# A nanobody against a Heyndrickxia RNA 2',3'-cyclic phosphodiesterase

The starting design is a nanobody that meets the Heyndrickxia RNA 2',3'-cyclic phosphodiesterase with all three CDR loops and part of its framework. Every structure and binding outcome here is a computational prediction, with no assay behind it.

Target sequence: MANHYFYAVLLPEAFKQKLQQATAGLKGSLPFKRWVHRDDLHITLAFLGAAEEAQLEKANRLIADQIGAFHVLPLVFDHFGTFGKKDEPRVLFAGIQESPPLSDLETMVAGCCLEAGFSLDRRPFHPHMTLARKWDGDRPFADGMLDAFSPEPVPFSADRIVLYRTNLHQTPKYEIVQSFRLADAQNLK

Starting nanobody: QVQLVESGGGLVQAGGSLRLSCAASRSVLRYMDIGWYRQAPGKQRELVADIDPALITDYADSVKGRFTIARDNAKNTAYLQMNSLKPEDTAVYYCNALSLYGDGEQLWGQGTQVTVSS

Modelled complex:
């Protein structure tokens, strides 16, 4: 079976450690069926699915040509949320504060993928970091269950985006197959 | 507007198999987390299997090892292969697609009946 690919913001190691610390109580108290391995944590920019090598090479070239105009991203993790049925969520996520530079970066990546021939989701971008999947509690989930775990805001800087390939028989599952470094803001002065 | 249409339901004897299909009216499933829910009379709708855009799957304990979820993005279709069916599997089965990109928008099909007789 062909592997699937997606572009994502690479999370820095120091932040992943803080995110694990912030989620330790959640994992102990909220039964979700599957928790994402720390080395699989990311912010998705574009899902590509199964991809032909020529399309990937074109998308990678287009991104490489444009990435230099985008700077290291100051981001802030500040809340948890869920997607899916309110009483049986499919996804528990860590959310970030609104970031126009991140939205601009996603727009560039999406544009490159579209030019390379990929079809993409055209819904408004809402960046998040999936922590867990499938509510598995004995009782219905309720929004108030997250209130006890509301995090203090955690700032971090993201300096790369990556192309991940999914390897279903490994843990962690996501393998970096291309990397793109964002410009250091100091270099623009 | 995108519509999801389930098919492949029906009556089957215990121990039998069925394959459910979920087709989308537009080429959108590639980007969505696809789930199969079921609802028996008098019970809450429950998630029995899901598959995300990166092909990561999960199953309810009651169906694990018997049901397999798959997606065929080229055909804009998802499948639920149901083997070793039990009378407890009798329910209306619903296809669901969840956007992981926007605000968690969901699409639902109308459902297909699966009846497993003793």
């Amino acid at each position: 079976m062909a592997n699937h690919y997606f572009y994502a913001v690479l999370l820095p190691e120091a932040f992943k450690q803080k995110l694990q610390q912030a989620t330790a109580g959640l994992k102990g108290s909220l039964p979700f069926k599957r928790w994402v391995h720390r080395d699989d944590l990311h912010i998705t920019l574009a899902f590509l699915g199964a991809a032909e090598e020529a399309q990937l090479e074109k998308a990678n070239r287009l991104i490489a040509d444009q990435i230099g105009a985008f700077h290291v991203l100051p981001l802030v993790f500040d809340h948890f949320g869920t997607f899916g049925k309110k009483d049986e969520p499919r996804v528990l996520f860590a959310g970030i504060q609104e970031s126009p530079p991140l939205s601009d970066l996603e727009t560039m990546v999406a544009g490159c993928c579209l030019e390379a021939g990929f079809s993409l989701d055209r819904r408004p971008f809402h960046p998040h970091m999936t922590l867990a999947r499938k509510w598995d509690g004995d009782r219905p989930f309720a929004d108030g269950m997250l209130d006890a775990f509301s995090p203090e805001p955690v700032p971090f800087s993201a300096d790369r985006i990556v192309l991940y390939r999914t390897n279903l028989h490994q843990t962690p599952k996501y393998e970096i197959v291309q990397s793109f470094r964002l410009a250091d803001a100091q270099n623009l002065k | 507007q995108v519509q999801l249409v389930e098919s492949g339901g029906g009556l089957v004897q215990a121990g039998g198999s069925l394959r459910l299909s979920c087709a989308a009216s537009r080429s959108v499933l590639r980007y969505m987390d696809i789930g199969w829910y079921r609802q028996a009379p008098g019970k809450q709708r429950e998630l029995v299997a899901d598959i995300d855009p990166a092909l990561i799957t999960d199953y309810a304990d009651s169906v694990k090892g018997r049901f397999t979820i798959a997606r065929d993005n080229a055909k804009n279709t998802a499948y639920l292969q149901m083997n070793s069916l039990k009378p407890e599997d009798t329910a209306v089965y619903y296809c669901n697609a969840l956007s992981l990109y926007g605000d968690g928008e969901q699409l639902w099909g109308q459902g297909t009946q699966v009846t497993v007789s003793s």

Residues are numbered sequentially along each chain, not by an antibody scheme. In CDR1, Y31 rests on target residues S119 to D121, while D33 forms salt bridges with target R90 and R133. CDR2 lies against target H4, F47, L168 and K173. CDR3 runs from target F83 and G84 to H126 and H128, and framework residues Y37 and W108 flank target K85.

Each candidate is built from and compared with the parent sequence, the best design so far. Its changes are kept only if it becomes the new parent.

## L98→H + D103→Y

In CDR3, L98 packs against target F83, G84 and R90, and D103 hydrogen-bonds to target H126. Replacing both brings a large predicted loss. No reliable binding pose emerges, so the new contacts are unknown and neither change can be singled out.

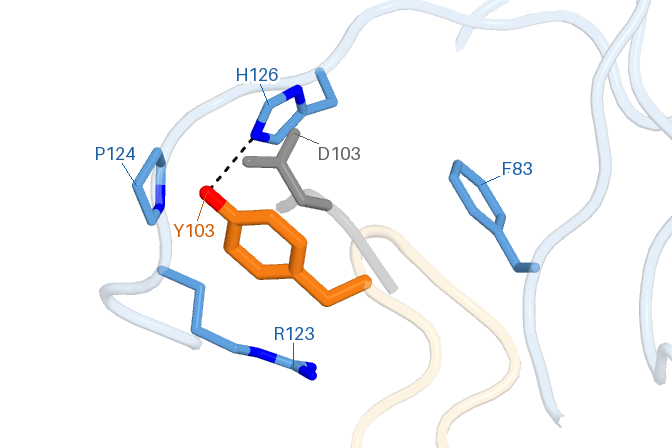
D103→Y near target F83, R123, P124 and H126, with the old side chain gray, the new one orange and target residues blue. Here and below, any dashes link polar atoms that lie close in one sampled model; the text follows the consensus of the predictions, so the two can differ.

## D33→Y + L100→K

D33 pairs with target R90 and R133, while the backbone of CDR3's L100 bonds to target H128. Predicted affinity decreases sharply. Y33 touches target V91 and hydrogen-bonds to R133 but cannot form salt bridges. K100 bonds to target T44 yet brings positive charge close to R133. Removing an acid and adding a base beside the same arginine is probably unfavorable.

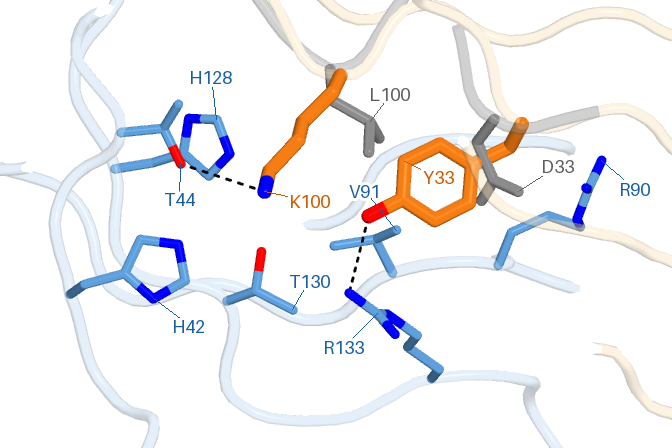
D33→Y + L100→K, with target T44, R90, V91 and R133.

## Y31→H + G102→V

Y31 lies on target S119 to D121, hydrogen-bonding to the backbone of S119 and L120; CDR3's G102 only grazes target F83, R123, P124 and H126. The result is a predicted loss. H31 bonds to the target D121 backbone but leaves S119, and V102 rests on target R123. Binder P53, S99 and Y101 lose hydrogen bonds, suggesting that the loops shift unfavorably.

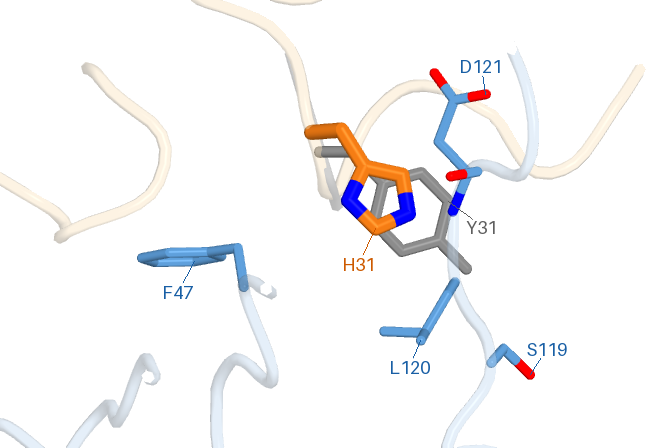
Y31→H, with target F47, S119, L120 and D121.

## Y31→F + G102→W

This candidate removes the hydroxyl from Y31, which bonds to the target backbone, and puts a large ring system at the lightly touching G102. Predicted affinity decreases. F31 keeps the packing without the hydrogen bonds. W102 takes over Y101's place against target L45, E106, D121 and F125, while Y101 meets target F47. The tryptophan seems to displace an interaction more than add one.

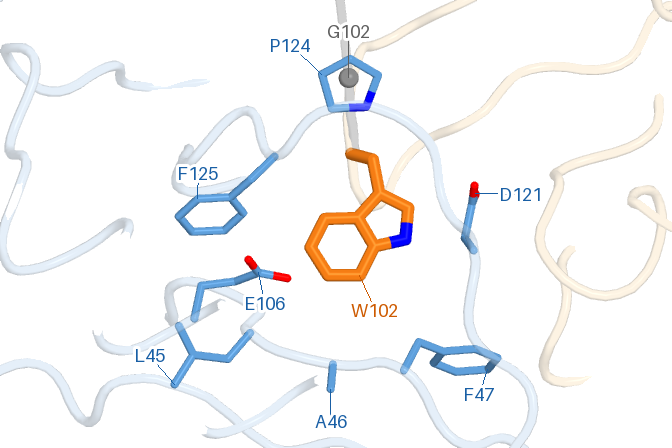
G102→W among target L45, E106, D121 and F125.

## P53→M + I56→F

In CDR2, P53 packs on target F47 and bonds through its backbone to target H4, while I56 touches target L168 and K173. The pair gives a predicted gain and becomes the parent sequence. M53 preserves the proline's contacts, and F56 extends its own to target Y174. Larger nonpolar side chains may cover this surface better, outweighing hydrogen bonds lost from binder Y31, D33 and S99, though each change's share is unknown.

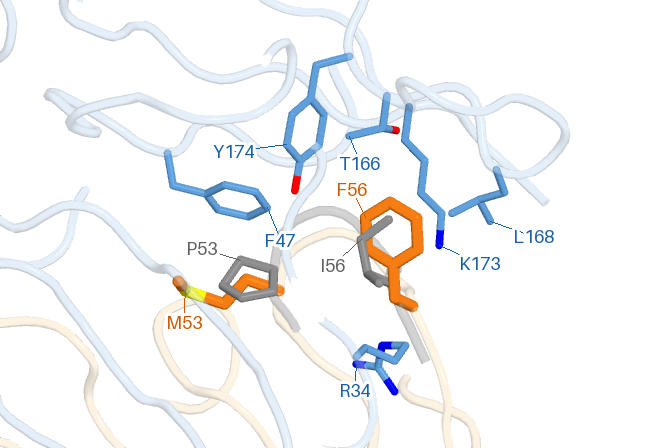
P53→M + I56→F, with target F47, L168, K173 and Y174.

## Y101→R

In the new parent, CDR3's Y101 packs only against target D121. With arginine, predicted affinity increases, and the change is carried forward. R101 forms a salt bridge with target E106, lies along D121, P124 and F125, and hydrogen-bonds to the R123 backbone. A long, positively charged side chain appears well matched to this acidic site, even though binder D52 loses its salt bridge to target R133 and F56 leaves target Y174.

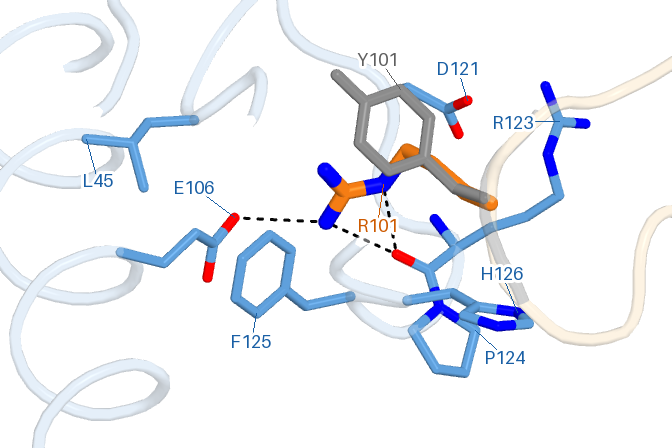
Y101→R, with target E106, D121, R123, P124 and F125.

## D58→H + L98→I

CDR2's D58 now forms salt bridges with target K33, R34 and K134, and L98 still rests on target F83, G84 and R90. A predicted loss follows. H58 keeps only target R34, through packing and a hydrogen bond, and I98 keeps only R90. Either the missing negative charge or isoleucine's different branching could be responsible.

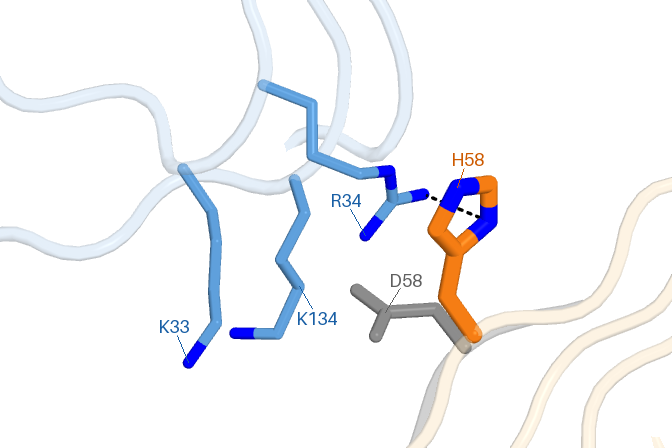
D58→H beside target K33, R34 and K134.

## R101→S + G104→L

R101 links target E106 to the segment from D121 to F125, whereas CDR3's G104 just brushes target F83. The predicted loss is large. S101 makes only a backbone hydrogen bond to target H126, and L104 finds no lasting partner. Binder G102 also loses its backbone bonds to target P124 and H126, so the loop probably sits less securely.

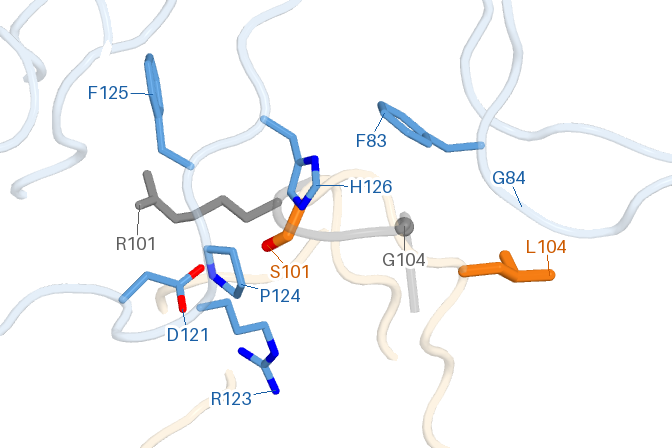
R101→S + G104→L, with target F83, D121, P124 and H126.

## A54→G + R101→D

CDR2's A54 makes glancing contact with target H4, F47, T166 and L168; R101 pairs with target E106. Predicted affinity falls steeply. G54 remains just as marginal, while D101 gives up the salt bridge and puts negative charge near target D121. Repulsion is the likelier cause, although glycine may also loosen CDR2.

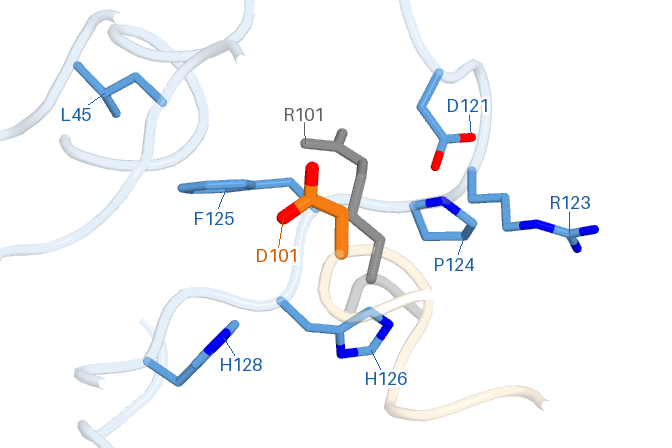
R101→D, with target D121, R123, P124 and F125.

## Y31→I + F56→R

In the parent, Y31 covers target S119 to D121, and F56 covers target N167, L168 and K173. Changing both lowers predicted affinity. I31 no longer reaches target S119. R56 leaves the phenylalanine's patch and lies against target R34, near the positive charges of both R34 and K173. Reduced packing and repulsion plausibly act together.

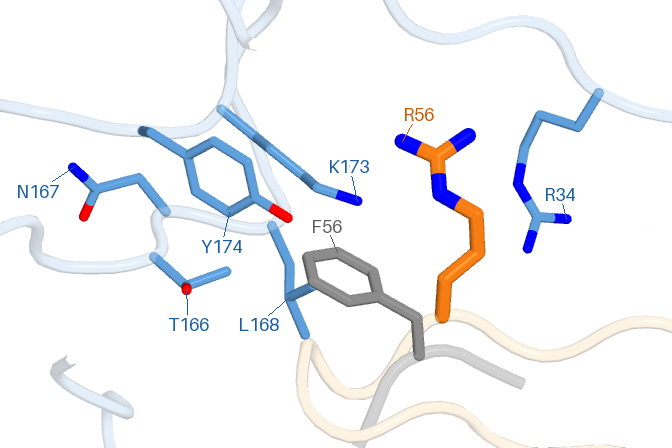
F56→R, with target R34, N167, L168 and K173.

## G35→K + F56→L

CDR1's G35 barely reaches target R90, and F56 lies against target N167, L168 and K173. This candidate shows a large predicted loss. Its pose is too uncertain to assign contacts. A lysine might crowd and repel target R90, but the smaller side chain at 56 may matter too.

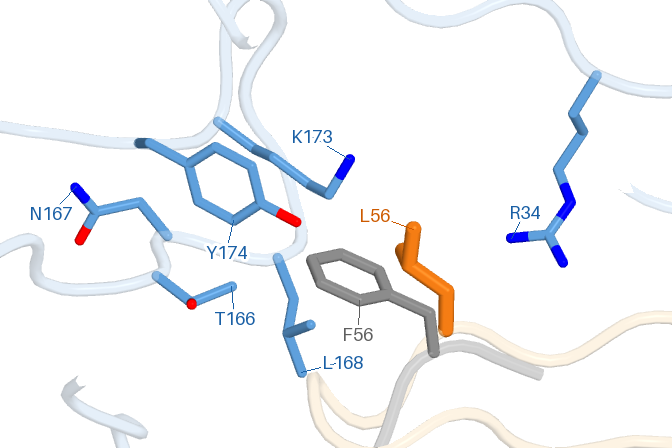
F56→L, with target N167, L168, K173 and Y174.

## L98→N

Here L98, seated on target F83, G84 and R90, is changed alone. Predicted affinity drops markedly. N98 hydrogen-bonds to the target G84 backbone but loses the packing. Since asparagine is close to leucine in size, the site appears to need a nonpolar surface, and the earlier isoleucine candidate hints that shape matters as well.

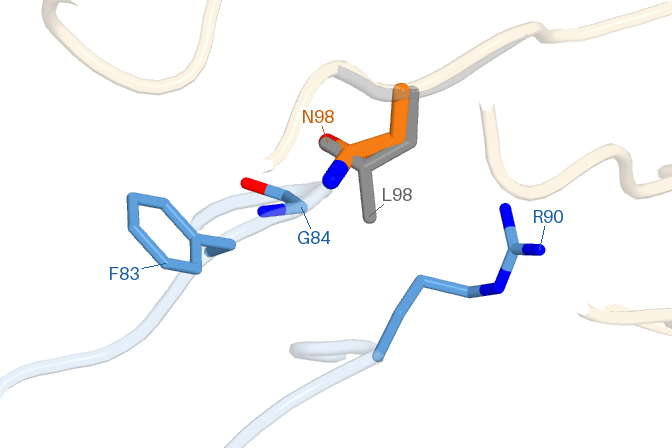
L98→N beside target F83, G84 and R90.

## G35→D

An acid replaces G35, which makes only faint contact with target R90. The outcome is a predicted loss. D35 packs against R90 and forms a salt bridge with it, and binder D50 gains another with target K134. These contacts do not explain the result; the position may simply lack room for a side chain.

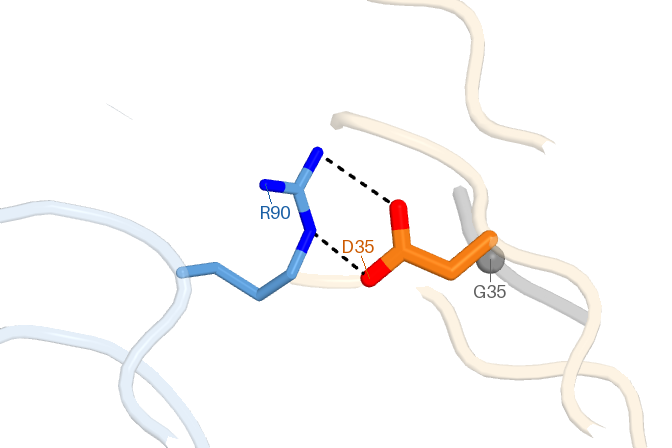
G35→D next to target R90.

## R101→Y + G104→Y

Tyrosines replace R101, the partner of target E106, and G104, at the edge of target F83. Predicted affinity decreases greatly. Y101 touches only target T44, and Y104 packs on F83. Binder S99 leaves target R123 and W108 leaves target K85, suggesting that CDR3 shifts as well as losing its salt bridge.

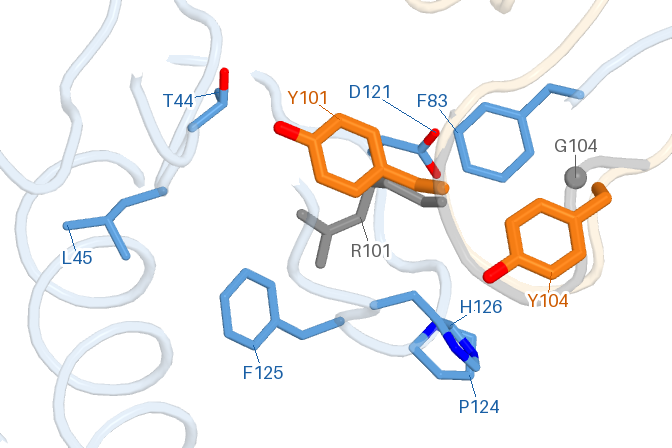
R101→Y + G104→Y, with target T44, F83, D121 and F125.

## R101→S

Serine now replaces R101, with its reach to target E106, P124 and F125, as the only change. There is a predicted loss. S101 hydrogen-bonds to target D121 but is uncharged and apparently too short to replace the other contacts. The decline is milder than with R101→S + G104→L, implying that L104 adds a cost of its own.

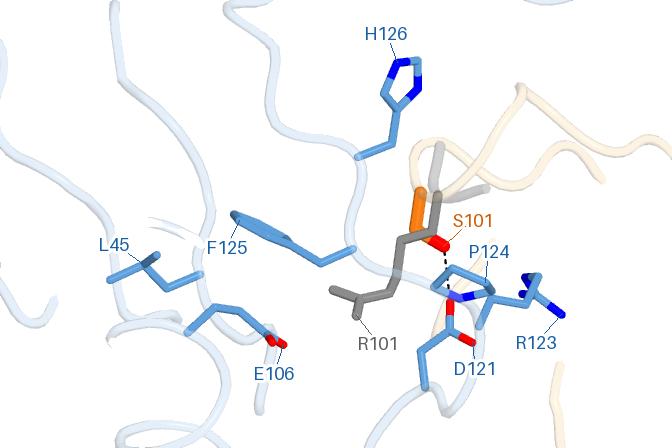
R101→S, with target E106, D121, P124 and F125.

## D52→N + R101→Y

CDR2's D52 now hardly touches target R133, while R101 holds its salt bridge to target E106. A large predicted loss results. N52 stays equally peripheral, and Y101 retains only packing on target F125. This fits the earlier preference for arginine, although removing an acid near target R133 may contribute.

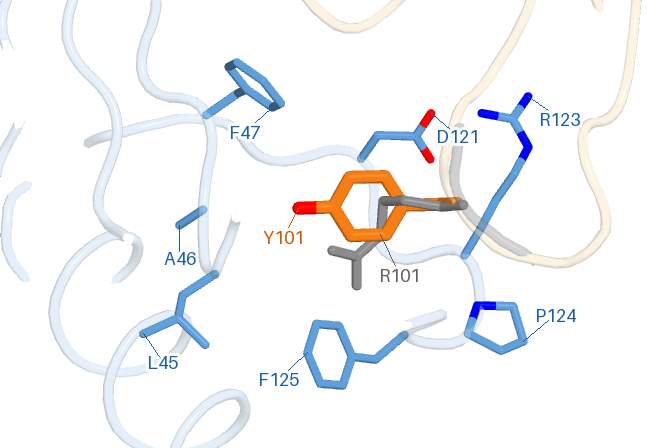
R101→Y, with target D121, R123, P124 and F125.

## The resulting design

The best design carries P53→M + I56→F + Y101→R. It shows a large predicted gain over the start, and its interface is modelled with confidence.

Final nanobody: QVQLVESGGGLVQAGGSLRLSCAASRSVLRYMDIGWYRQAPGKQRELVADIDMALFTDYADSVKGRFTIARDNAKNTAYLQMNSLKPEDTAVYYCNALSLRGDGEQLWGQGTQVTVSS

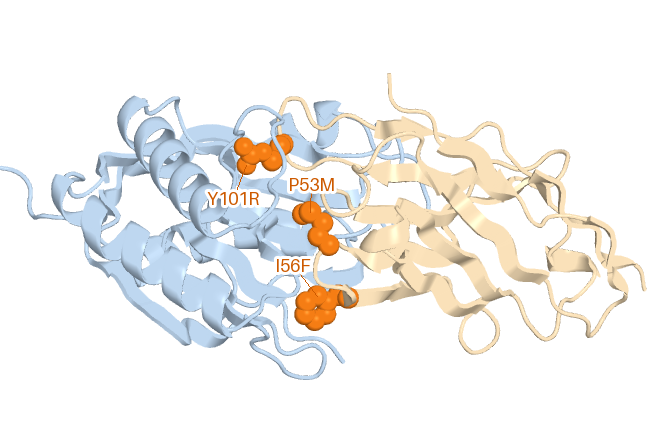
The whole final complex, with the target pale blue, the binder pale orange and the side chains that differ from the start as orange spheres.

## What the target asks of a binder

The clearest evidence comes from single changes in CDR3. The predictions favor arginine at binder position 101, long and positive enough to pair with target E106 while lying along D121, P124 and F125. At 98 they favor leucine, packed against target F83, G84 and R90.

Paired changes give less certain support for the rest. In CDR2, methionine at 53 and phenylalanine at 56 together suit the surface from target F47 to L168 and K173. Tyrosine at 31 is favored against target S119 to D121. Acids suit the basic patches, with D33 facing target R133 and D58 facing target K33, R34 and K134.

The predictions disfavor a short, acidic or aromatic replacement for R101 and a polar one for L98. They also suggest avoiding positive charge at 56 or 100, near the target's own basic residues. Glycine is best retained at 35, 102 and 104, where every candidate with a larger residue lowers predicted affinity, even when it adds a salt bridge or new packing.